User: A phenylalanine on one of the target's helices offers an aromatic ring amid many polar side chains. The target is a YlbF family regulator from a Verrucomicrobiota bacterium, possibly just one domain of it, and the binder is a 78-residue minibinder.

Target: MQSSIEESAIQKKTLELCESIVSHPDFQKLRGHVESFLQNSEARDQYNALVEQSQMLEHRQQTGGIITQEEVKSFEAQRESVLKDPAVSSFLTAQQEIQTIQQFIGSYVTKTFELGRTPSEDDFSGGSCGSGCGCH

Starting binder: NIIAFFLIIDNIYQLIRFYRRLRRRRRRNGGPRGLLRRLGQEIIRLFRRAYRALDELDPEDREIGQRYFDEAEDFFFQ

Predicted starting complex, target first:
């Protein structure tokens, strides 16, 4: 009985937060950049190829293989070319902005449980380790 | 390794672009200082991580990485 009433209030406020996120003009613009990138096969293929190459090179290095100077320079050139593509750049920026907003919201929730009270901005001016990361 | 360094640098550039857009919007219309402050702190944290990765590179890779690190730093602090 008690948890049902409290869960309803928390659920309602959570949905109100979600509605605020969706209705914010910046969020719709960011979603538009993501959707445009997903429909752009040339940009998608270029970015996916870069990601696949980086994963292959990292794996080779982690398993004791050698990455030649020529391979480093080739990766560097490919990276610069792909990241200059406006569709790729807009997508990566939008993806990062969305993630940062999610982390911002989540940090308030996490801090609430840690403190047992509503946080203020001053509660977030800590050092390199926040109370949620496990560093002490 | 130089590949990991490039991934960190790319992340820094993406966050700097976001930070600059928020800063411009805040100057025009006002806006939440909390998000801008935390984004700046995250960028600085990533610069520290990139510096550590750079310091661990072989000399020839470090020369390449140092150029990109300095460029990103100049971009952020302008």
């Amino acid at each position: 009985m008690q948890s049902s009433i409290e869960e309803s209030a928390i659920q309602k406020k959570t949905l109100e937060l979600c509605e605020s996120i969706v209705s914010h003009p910046d969020f719709q613009k960011l979603r538009g950049h993501v959707e445009s990138f997903l429909q752009n096969s040339e940009a998608r293929d270029q970015y996916n190829a870069l990601v696949e190459q980086s994963q292959m090179l990292e794996h080779r290095q982690q398993t004791g293989g050698i990455i030649t100077q020529e391979e480093v320079k080739s990766f560097e050139a490919q990276r610069e070319s792909v990241l200059k593509d406006p569709a790729v750049s807009s997508f990566l920026t939008a993806q990062q902005e969305i993630q940062t907003i999610q982390q911002f919201i989540g940090s308030y929730v996490t801090k609430t449980f840690e403190l047992g009270r509503t946080p203020s901005e001053d509660d977030f001016s800590g050092g390199s380790c926040g109370s949620g990361c496990g560093c002490h | 390794n130089i590949i990991a360094f490039f991934l960190i640098i790319d992340n820094i550039y993406q966050l700097i672009r976001f930070y600059r857009r928020l800063r411009r919007r805040r100057r025009r219309n006002g806006g939440p200082r909390g998000l801008l402050r935390r984004l700046g702190q995250e960028i600085i944290r990533l610069f520290r991580r990139a510096y550590r990765a750079l310091d661990e590179l072989d000399p020839e890779d470090r020369e390449i990485g140092q150029r990109y690190f300095d460029e990103a730093e100049d971009f952020f602090f302008q």

How should I read each variant?

Expert: Swaps are always in the binder, and each variant is compared with the parent, the best design so far. All structures and effects on binding are computed rather than measured, so they may be mistaken.

User: What happens with p.Ala4Gly, p.Leu7Phe, p.Ile9Leu and p.Arg17Phe in helix 1?

Expert: The starting binder has no reliable placement on the target, so its contacts are unknown. Predicted binding is weaker, and the parent stays. The variant cannot be placed either, leaving the loss unexplained.

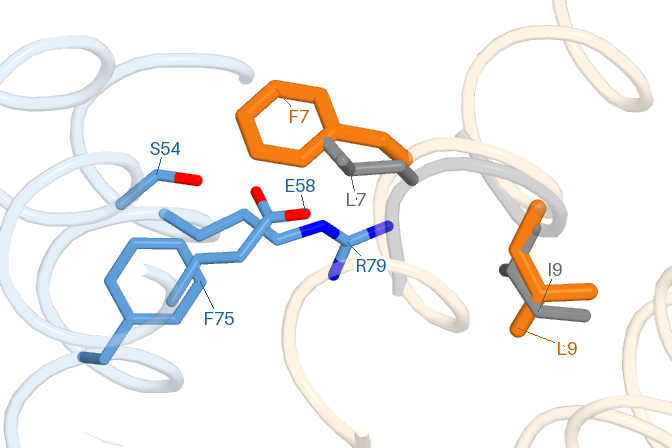
Swaps p.Leu7Phe and p.Ile9Leu near target Ser54, Glu58, Phe75 and Arg79, with old side chains gray, new ones orange and target residues blue. In every panel, a dashed line is a polar contact in that particular model; the text goes by what most predictions agree on, which may be fewer bonds.

User: And p.Arg21Asp in helix 1 with p.Leu39Gln in helix 2?

Expert: Neither original residue has known partners. The pair is predicted to be damaging and is dropped. With the docking still uncertain, neither the charge reversal nor the loss of a hydrophobic side chain can be blamed.

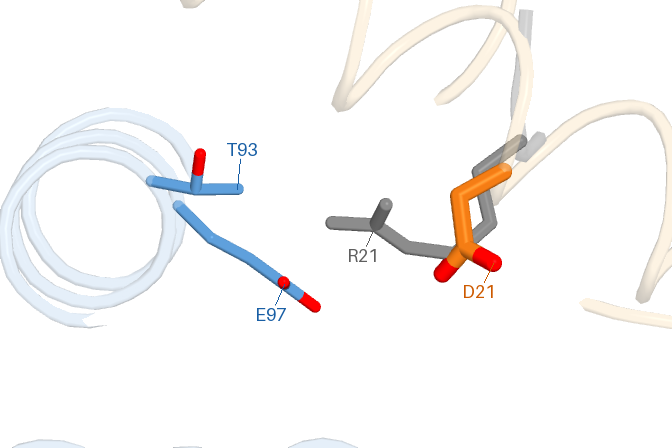
Swap p.Arg21Asp near target Thr93 and Glu97.

User: What about p.Asp10Tyr with p.Leu39Phe?

Expert: These put aromatic rings on helices 1 and 2, again at positions without defined contacts. Predicted affinity falls, so the starting binder remains the parent. No dependable interface emerges to explain why.

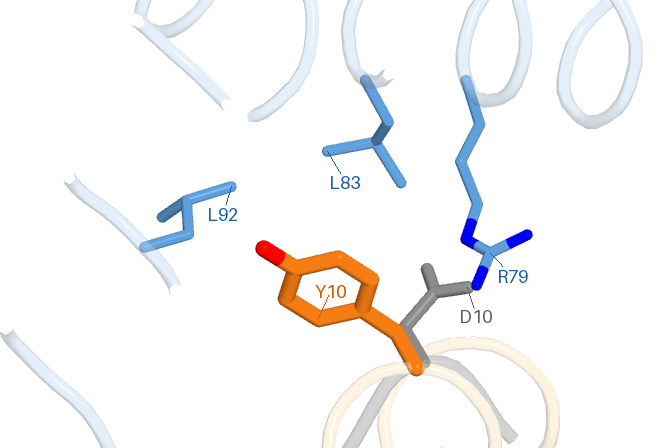
Swap p.Asp10Tyr near target Arg79, Leu83 and Leu92.

User: How do p.Ala4Arg and p.Gln14Leu fare?

Expert: Both sit in helix 1, with no established partners. Predicted binding is stronger, and this variant becomes the parent. The binder now has a defined position: Leu14 rests against target Leu92, Thr93 and Gln96, while Arg4 grazes target Glu58. Leucine plausibly supplies a hydrophobic anchor, though the two swaps are not separated.

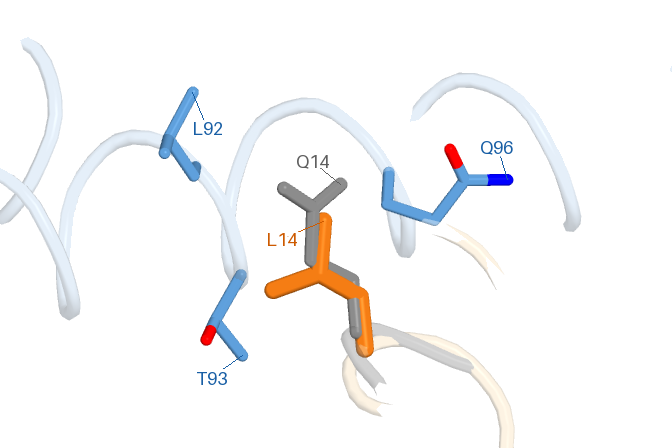
Swap p.Gln14Leu beside target Leu92, Thr93 and Gln96.

User: What does p.Asn11Lys do, a helical turn away?

Expert: Asn11 only brushes target Gln96. The swap is predicted to be advantageous and is kept. Lys11 touches that glutamine just as lightly, while binder Asn1 trades its packing and hydrogen bond with target Gln61 for a backbone hydrogen bond. These contacts do not clearly explain the gain.

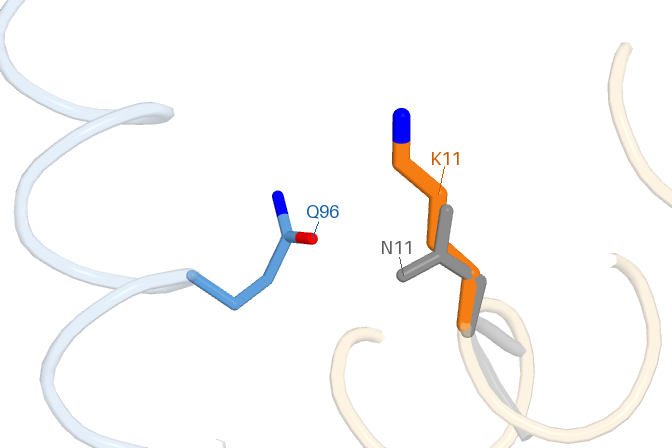
Swap p.Asn11Lys beside target Gln96.

User: And p.Lys11Arg together with p.Leu14Val?

Expert: Lys11 skims target Gln96, and Leu14 covers target Leu92, Thr93 and Gln96. Predicted affinity falls sharply, so both are discarded. Arg11 hydrogen-bonds to Gln96, but Val14 reaches only that glutamine. Binder Ile3 also loses target Glu58, and binder Phe18 loses target Ile101. The shorter, branched valine may underfill the patch, although arginine could share the blame.

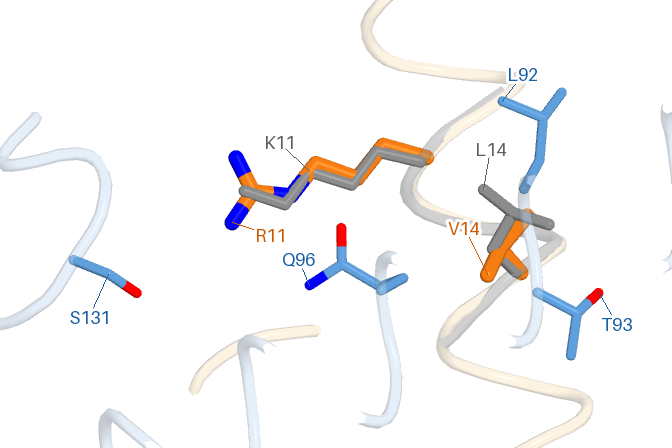
Swaps p.Leu14Val and p.Lys11Arg near target Leu92, Thr93 and Gln96.

User: What about p.Gly34Pro, early in helix 2?

Expert: Gly34 makes faint contact with target Phe104 and Glu121. Predicted affinity rises, and proline is carried forward. Pro34 sits more firmly against both residues. Its ring probably adds contact surface and restrains the backbone near the helix's beginning, where proline is easily accommodated.

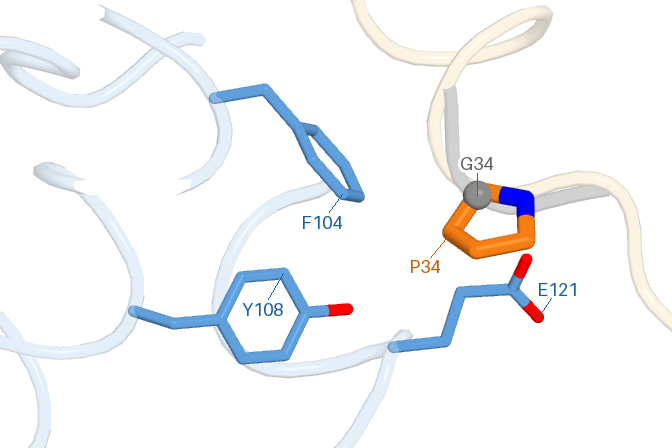
Swap p.Gly34Pro near target Phe104, Tyr108 and Glu121.

User: A turn further along, what does p.Arg38Glu do?

Expert: Arg38 lies against target Phe104 and Phe124 and hydrogen-bonds to target Ser107. Predicted binding is much weaker, so the parent stands. Glu38 still meets both rings but loses the hydrogen bond. A likely cost is partly burying a negative charge against aromatic side chains.

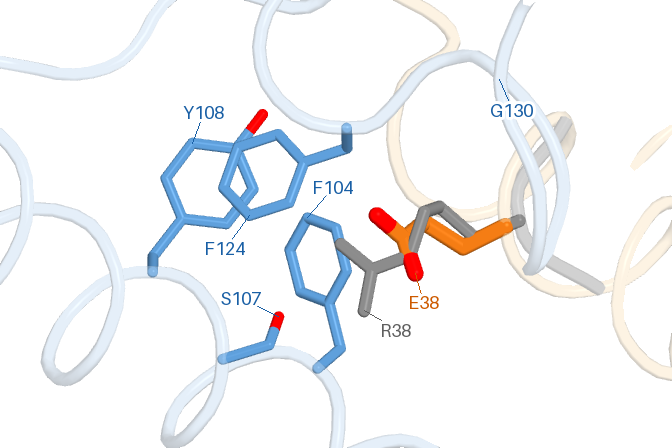
Swap p.Arg38Glu near target Phe104, Ser107 and Phe124.

User: And p.Tyr68Asn in helix 3?

Expert: Tyr68 hydrogen-bonds to target Glu76 and Glu80 and leans on the former. The swap is predicted to be tolerated, without a gain, and is not kept. Asn68 retains only the bond to Glu76, while binder Asp10 shifts its packing from target Arg79 to Leu83. The ring and the bond to Glu80 appear dispensable.

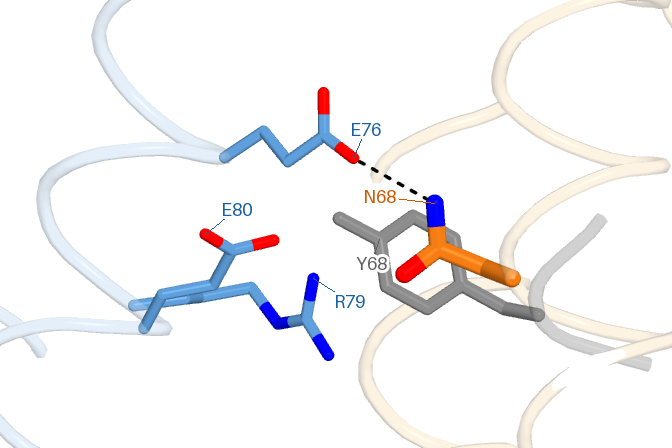
Swap p.Tyr68Asn near target Glu76, Arg79 and Glu80.

User: What happens with p.Leu7Lys plus p.Arg38Phe?

Expert: Leu7 in helix 1 scarcely reaches target Ser54 and Glu58, while Arg38 engages target Phe104, Phe124 and Ser107. Together the swaps are predicted to be advantageous, and both enter the parent. Lys7 forms a salt bridge with target Glu58, and Phe38 settles against target Thr100, Gln103 and Phe104. Binder Gln41 gains a hydrogen bond to the backbone of target Phe124, though binder Phe18 loses target Ile101. Charge pairing, aromatic packing or both could account for the gain.

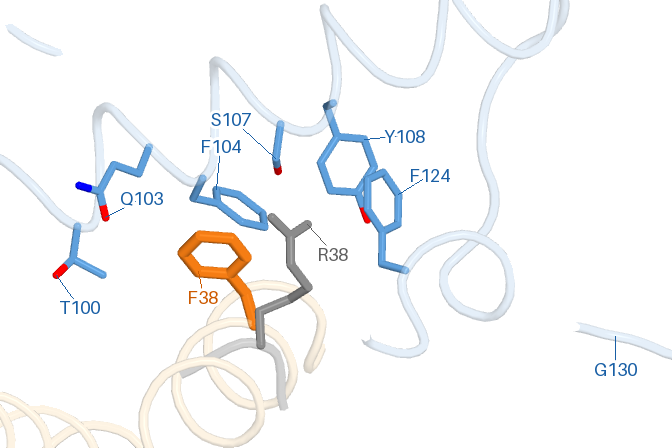
Swap p.Arg38Phe near target Thr100, Gln103, Phe104 and Ser107.

User: How about p.Arg37Ala with p.Tyr68Arg?

Expert: Arg37 in helix 2 rests on target Glu121, and Tyr68 bonds to target Glu76 and Glu80. Predicted affinity is about level, so the parent stays. Ala37 still touches Glu121. Arg68 forms a salt bridge with Glu76, but binder Arg67 loses its own, and the new positive charge lies near target Arg79. Gains and losses may cancel.

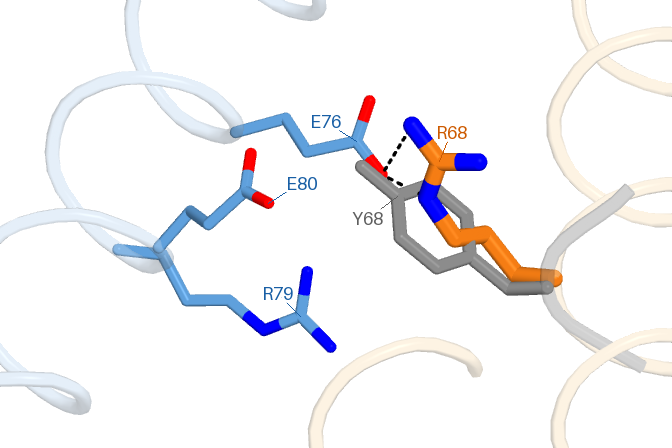
Swap p.Tyr68Arg near target Glu76, Arg79 and Glu80.

User: What of p.Arg37His, p.Gln41Arg, p.Ile44Arg and p.Asp61Asn together?

Expert: In helix 2, Arg37 contacts target Glu121, Gln41 bonds to the backbone of target Phe124, and Ile44 has no lasting partner. Asp61 in helix 3 grazes target Gln69 and Val72. Predicted binding is stronger, and all four are carried forward.

His37 both touches and hydrogen-bonds to target Glu121. Arg41 keeps the backbone bond and adds packing against target Phe124, Asn61 hydrogen-bonds to target Gln69, and Arg44 remains unengaged. The added contacts plausibly help, but no single swap can take the credit.

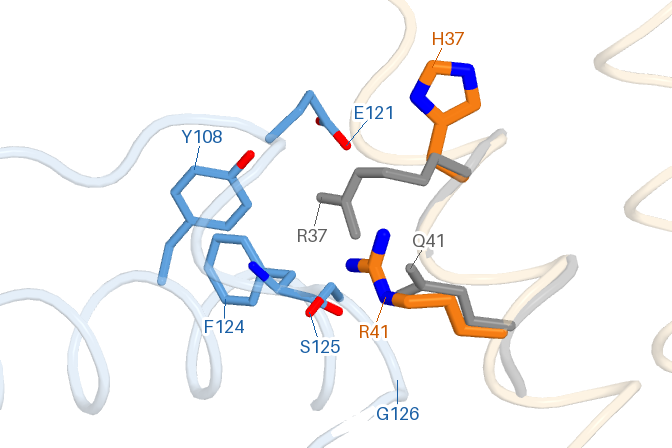
Swaps p.Gln41Arg and p.Arg37His near target Tyr108, Glu121 and Phe124.

User: What does p.Arg52Asn do?

Expert: Arg52, further along helix 2, has no consistent target contact. Predicted binding is essentially unchanged, and the swap is left out. Asn52 finds no partner either, which probably explains the indifference, although binder Arg41 loses its bond to the backbone of target Phe124.

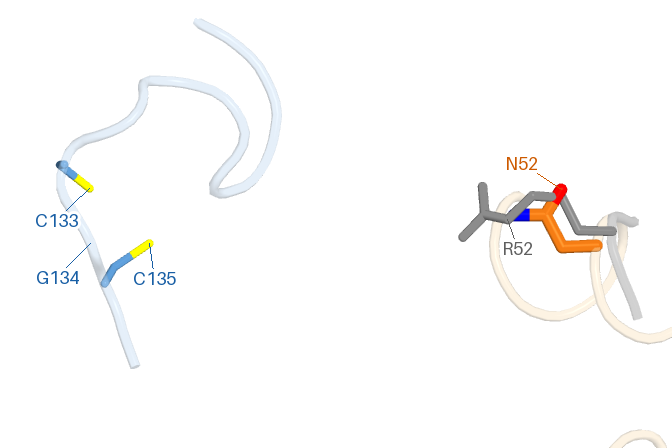
Swap p.Arg52Asn with target Cys133, Gly134 and Cys135.

User: And p.Phe76Ala?

Expert: Binder Phe76 in helix 3 lies outside the interface. Removing its ring is predicted to be tolerated, and the parent is retained. Ala76 also stays clear of the target. The Arg41 hydrogen bond disappears again, suggesting that it contributes little.

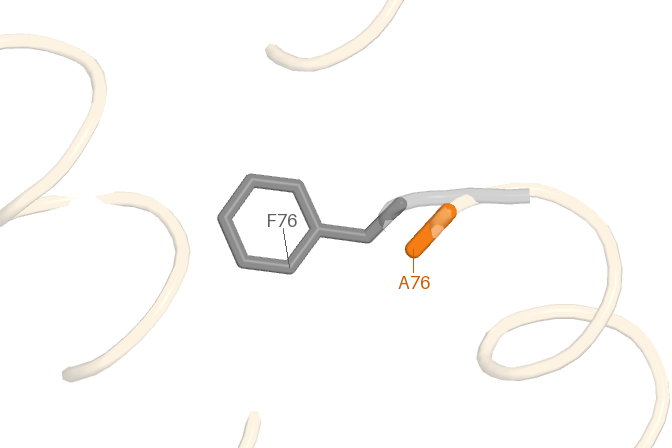
Swap p.Phe76Ala, with no target residue near enough to draw.

User: What about p.Phe38Pro?

Expert: Phe38 lies across target Thr100, Gln103 and Phe104. Proline here is predicted to be damaging and is dropped. Pro38 reaches only Phe104. Binder Pro34 and Leu39 also lose target Tyr108 and Thr100 respectively, and binder His37 loses its hydrogen bond to target Glu121. Proline lacks a backbone amide hydrogen, so this deep into the helix it probably distorts its neighbours.

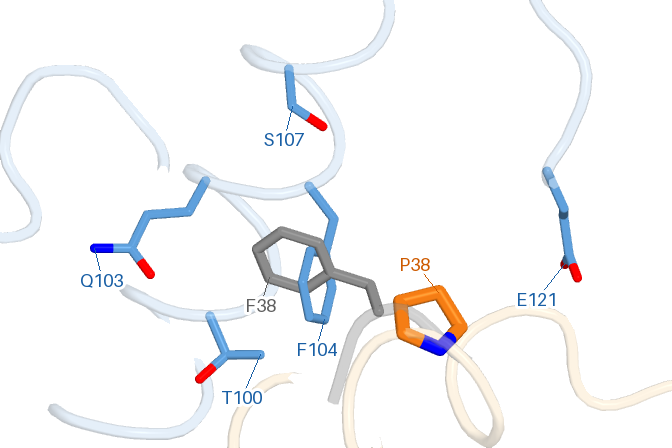
Swap p.Phe38Pro near target Thr100, Gln103, Phe104 and Glu121.

User: How does p.Ala53Met fare?

Expert: Ala53 in helix 2 has no stable target partner. Predicted affinity holds steady, so alanine stays. Binder Arg4 gains packing against target Glu58, but Met53 itself seems too remote to contribute.

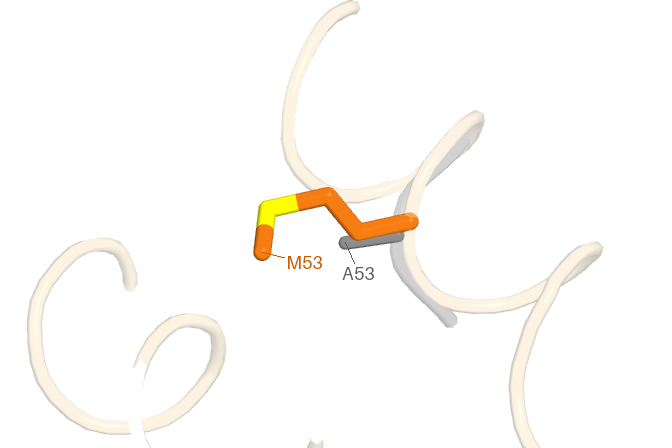
Swap p.Ala53Met, with no target residue within drawing range.

User: And p.Arg49Lys?

Expert: Arg49, also in helix 2, makes no persistent contact with the target. The swap is predicted to be tolerated but is not adopted. Lys49 preserves the charge and is equally unengaged, while the Arg41 hydrogen bond again drops out at no apparent cost.

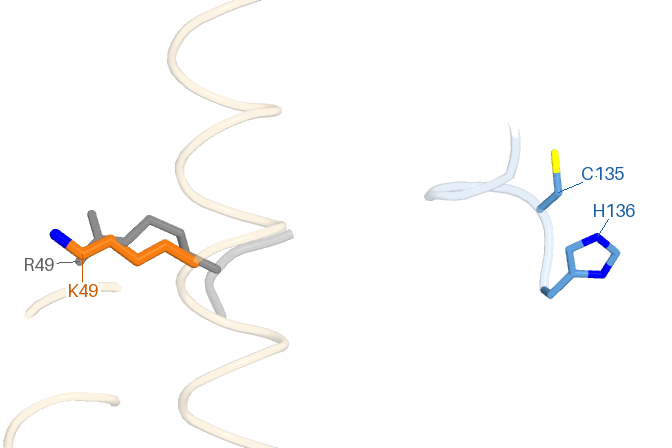
Swap p.Arg49Lys with target Cys135 and His136.

User: What about p.Arg49Tyr at the same position?

Expert: This replaces the same unpartnered arginine with a neutral aromatic residue. Predicted binding stays about the same, as does the parent. Tyr49 gains no lasting contact, so neither charge nor shape seems important here.

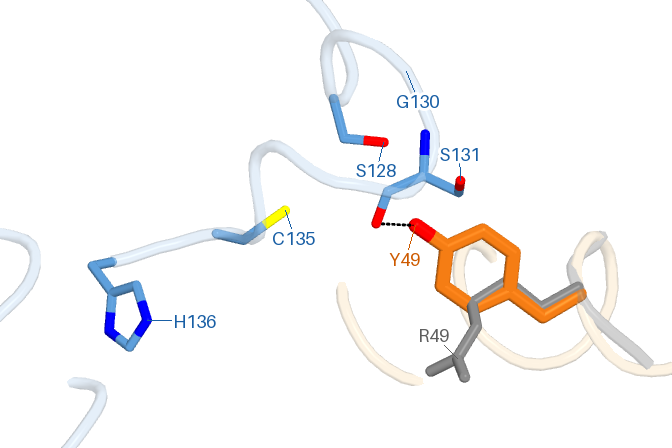
Swap p.Arg49Tyr with target Ser128, Gly130, Ser131, Cys135 and His136.

User: And p.Phe38His?

Expert: The parent's Phe38 contacts target Thr100, Gln103 and Phe104. Histidine is predicted to be tolerated, with no gain, so phenylalanine remains. His38 touches only Phe104, just as proline does. This suggests that a flat ring against Phe104 suffices, and that proline's penalty comes from disturbing the helix.

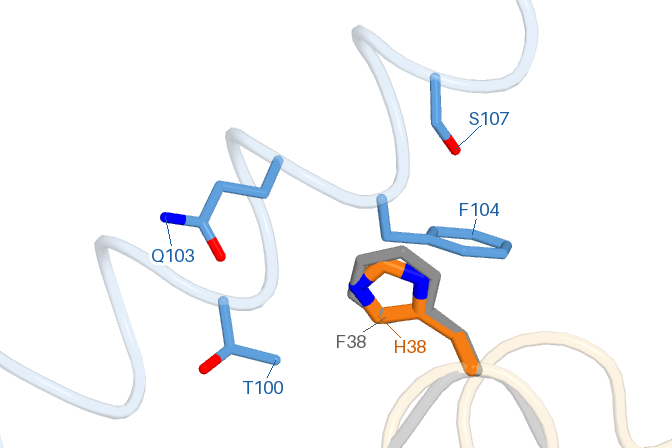
Swap p.Phe38His near target Thr100, Gln103, Phe104 and Ser107.

User: Which design comes out best overall?

Expert: It is the parent carrying p.Ala4Arg, p.Leu7Lys, p.Asn11Lys, p.Gln14Leu, p.Gly34Pro, p.Arg37His, p.Arg38Phe, p.Gln41Arg, p.Ile44Arg and p.Asp61Asn. Its predicted binding is far stronger than the starting binder's, and its interface is modelled with confidence.

Final binder: NIIRFFKIIDKIYLLIRFYRRLRRRRRRNGGPRPLLHFLGREIRRLFRRAYRALDELDPENREIGQRYFDEAEDFFFQ

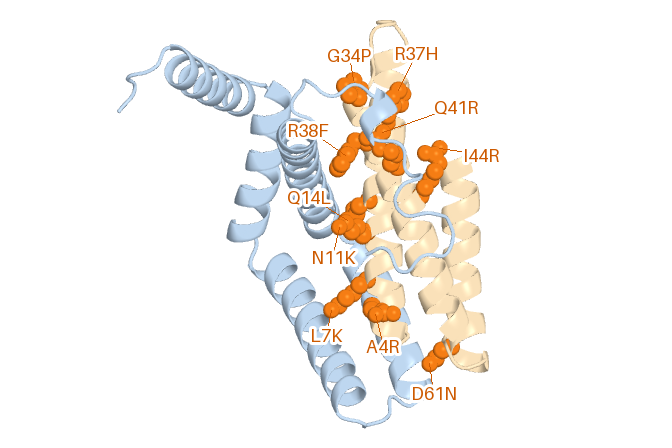
The whole final complex, with the target pale blue, the binder pale orange and side chains that differ from the start as orange spheres.

User: So what does this target want from a binder?

Expert: The predictions favor hydrophobic packing bordered by matched charges. On binder helix 1, they favor leucine at 14 against target Leu92, Thr93 and Gln96, with lysines at 7 and 11. Binder Ile3 and Phe6 meet target Phe75, and binder Phe18 meets target Glu97 and Thr100, though these three positions are never varied. Salt bridges join binder Lys7, Asp10, Arg21 and Arg25 to target Glu58, Arg79, Glu97 and Asp26 respectively.

On helix 2, they favor surrounding target Phe104 with proline at 34, the original Leu35 and an aromatic ring at 38. Beside these, binder His37 and Arg41 engage target Glu121 and Phe124. Helix 3 supplies polar partners: Asn61 for target Gln69, and Arg67 and a hydrogen-bond donor at 68 for target Glu76.

The swaps at binder positions 49, 52, 53 and 76 bring no predicted benefit. The predictions argue against glutamate or proline at 38, and against shortening Leu14 to valine, at least alongside arginine at 11.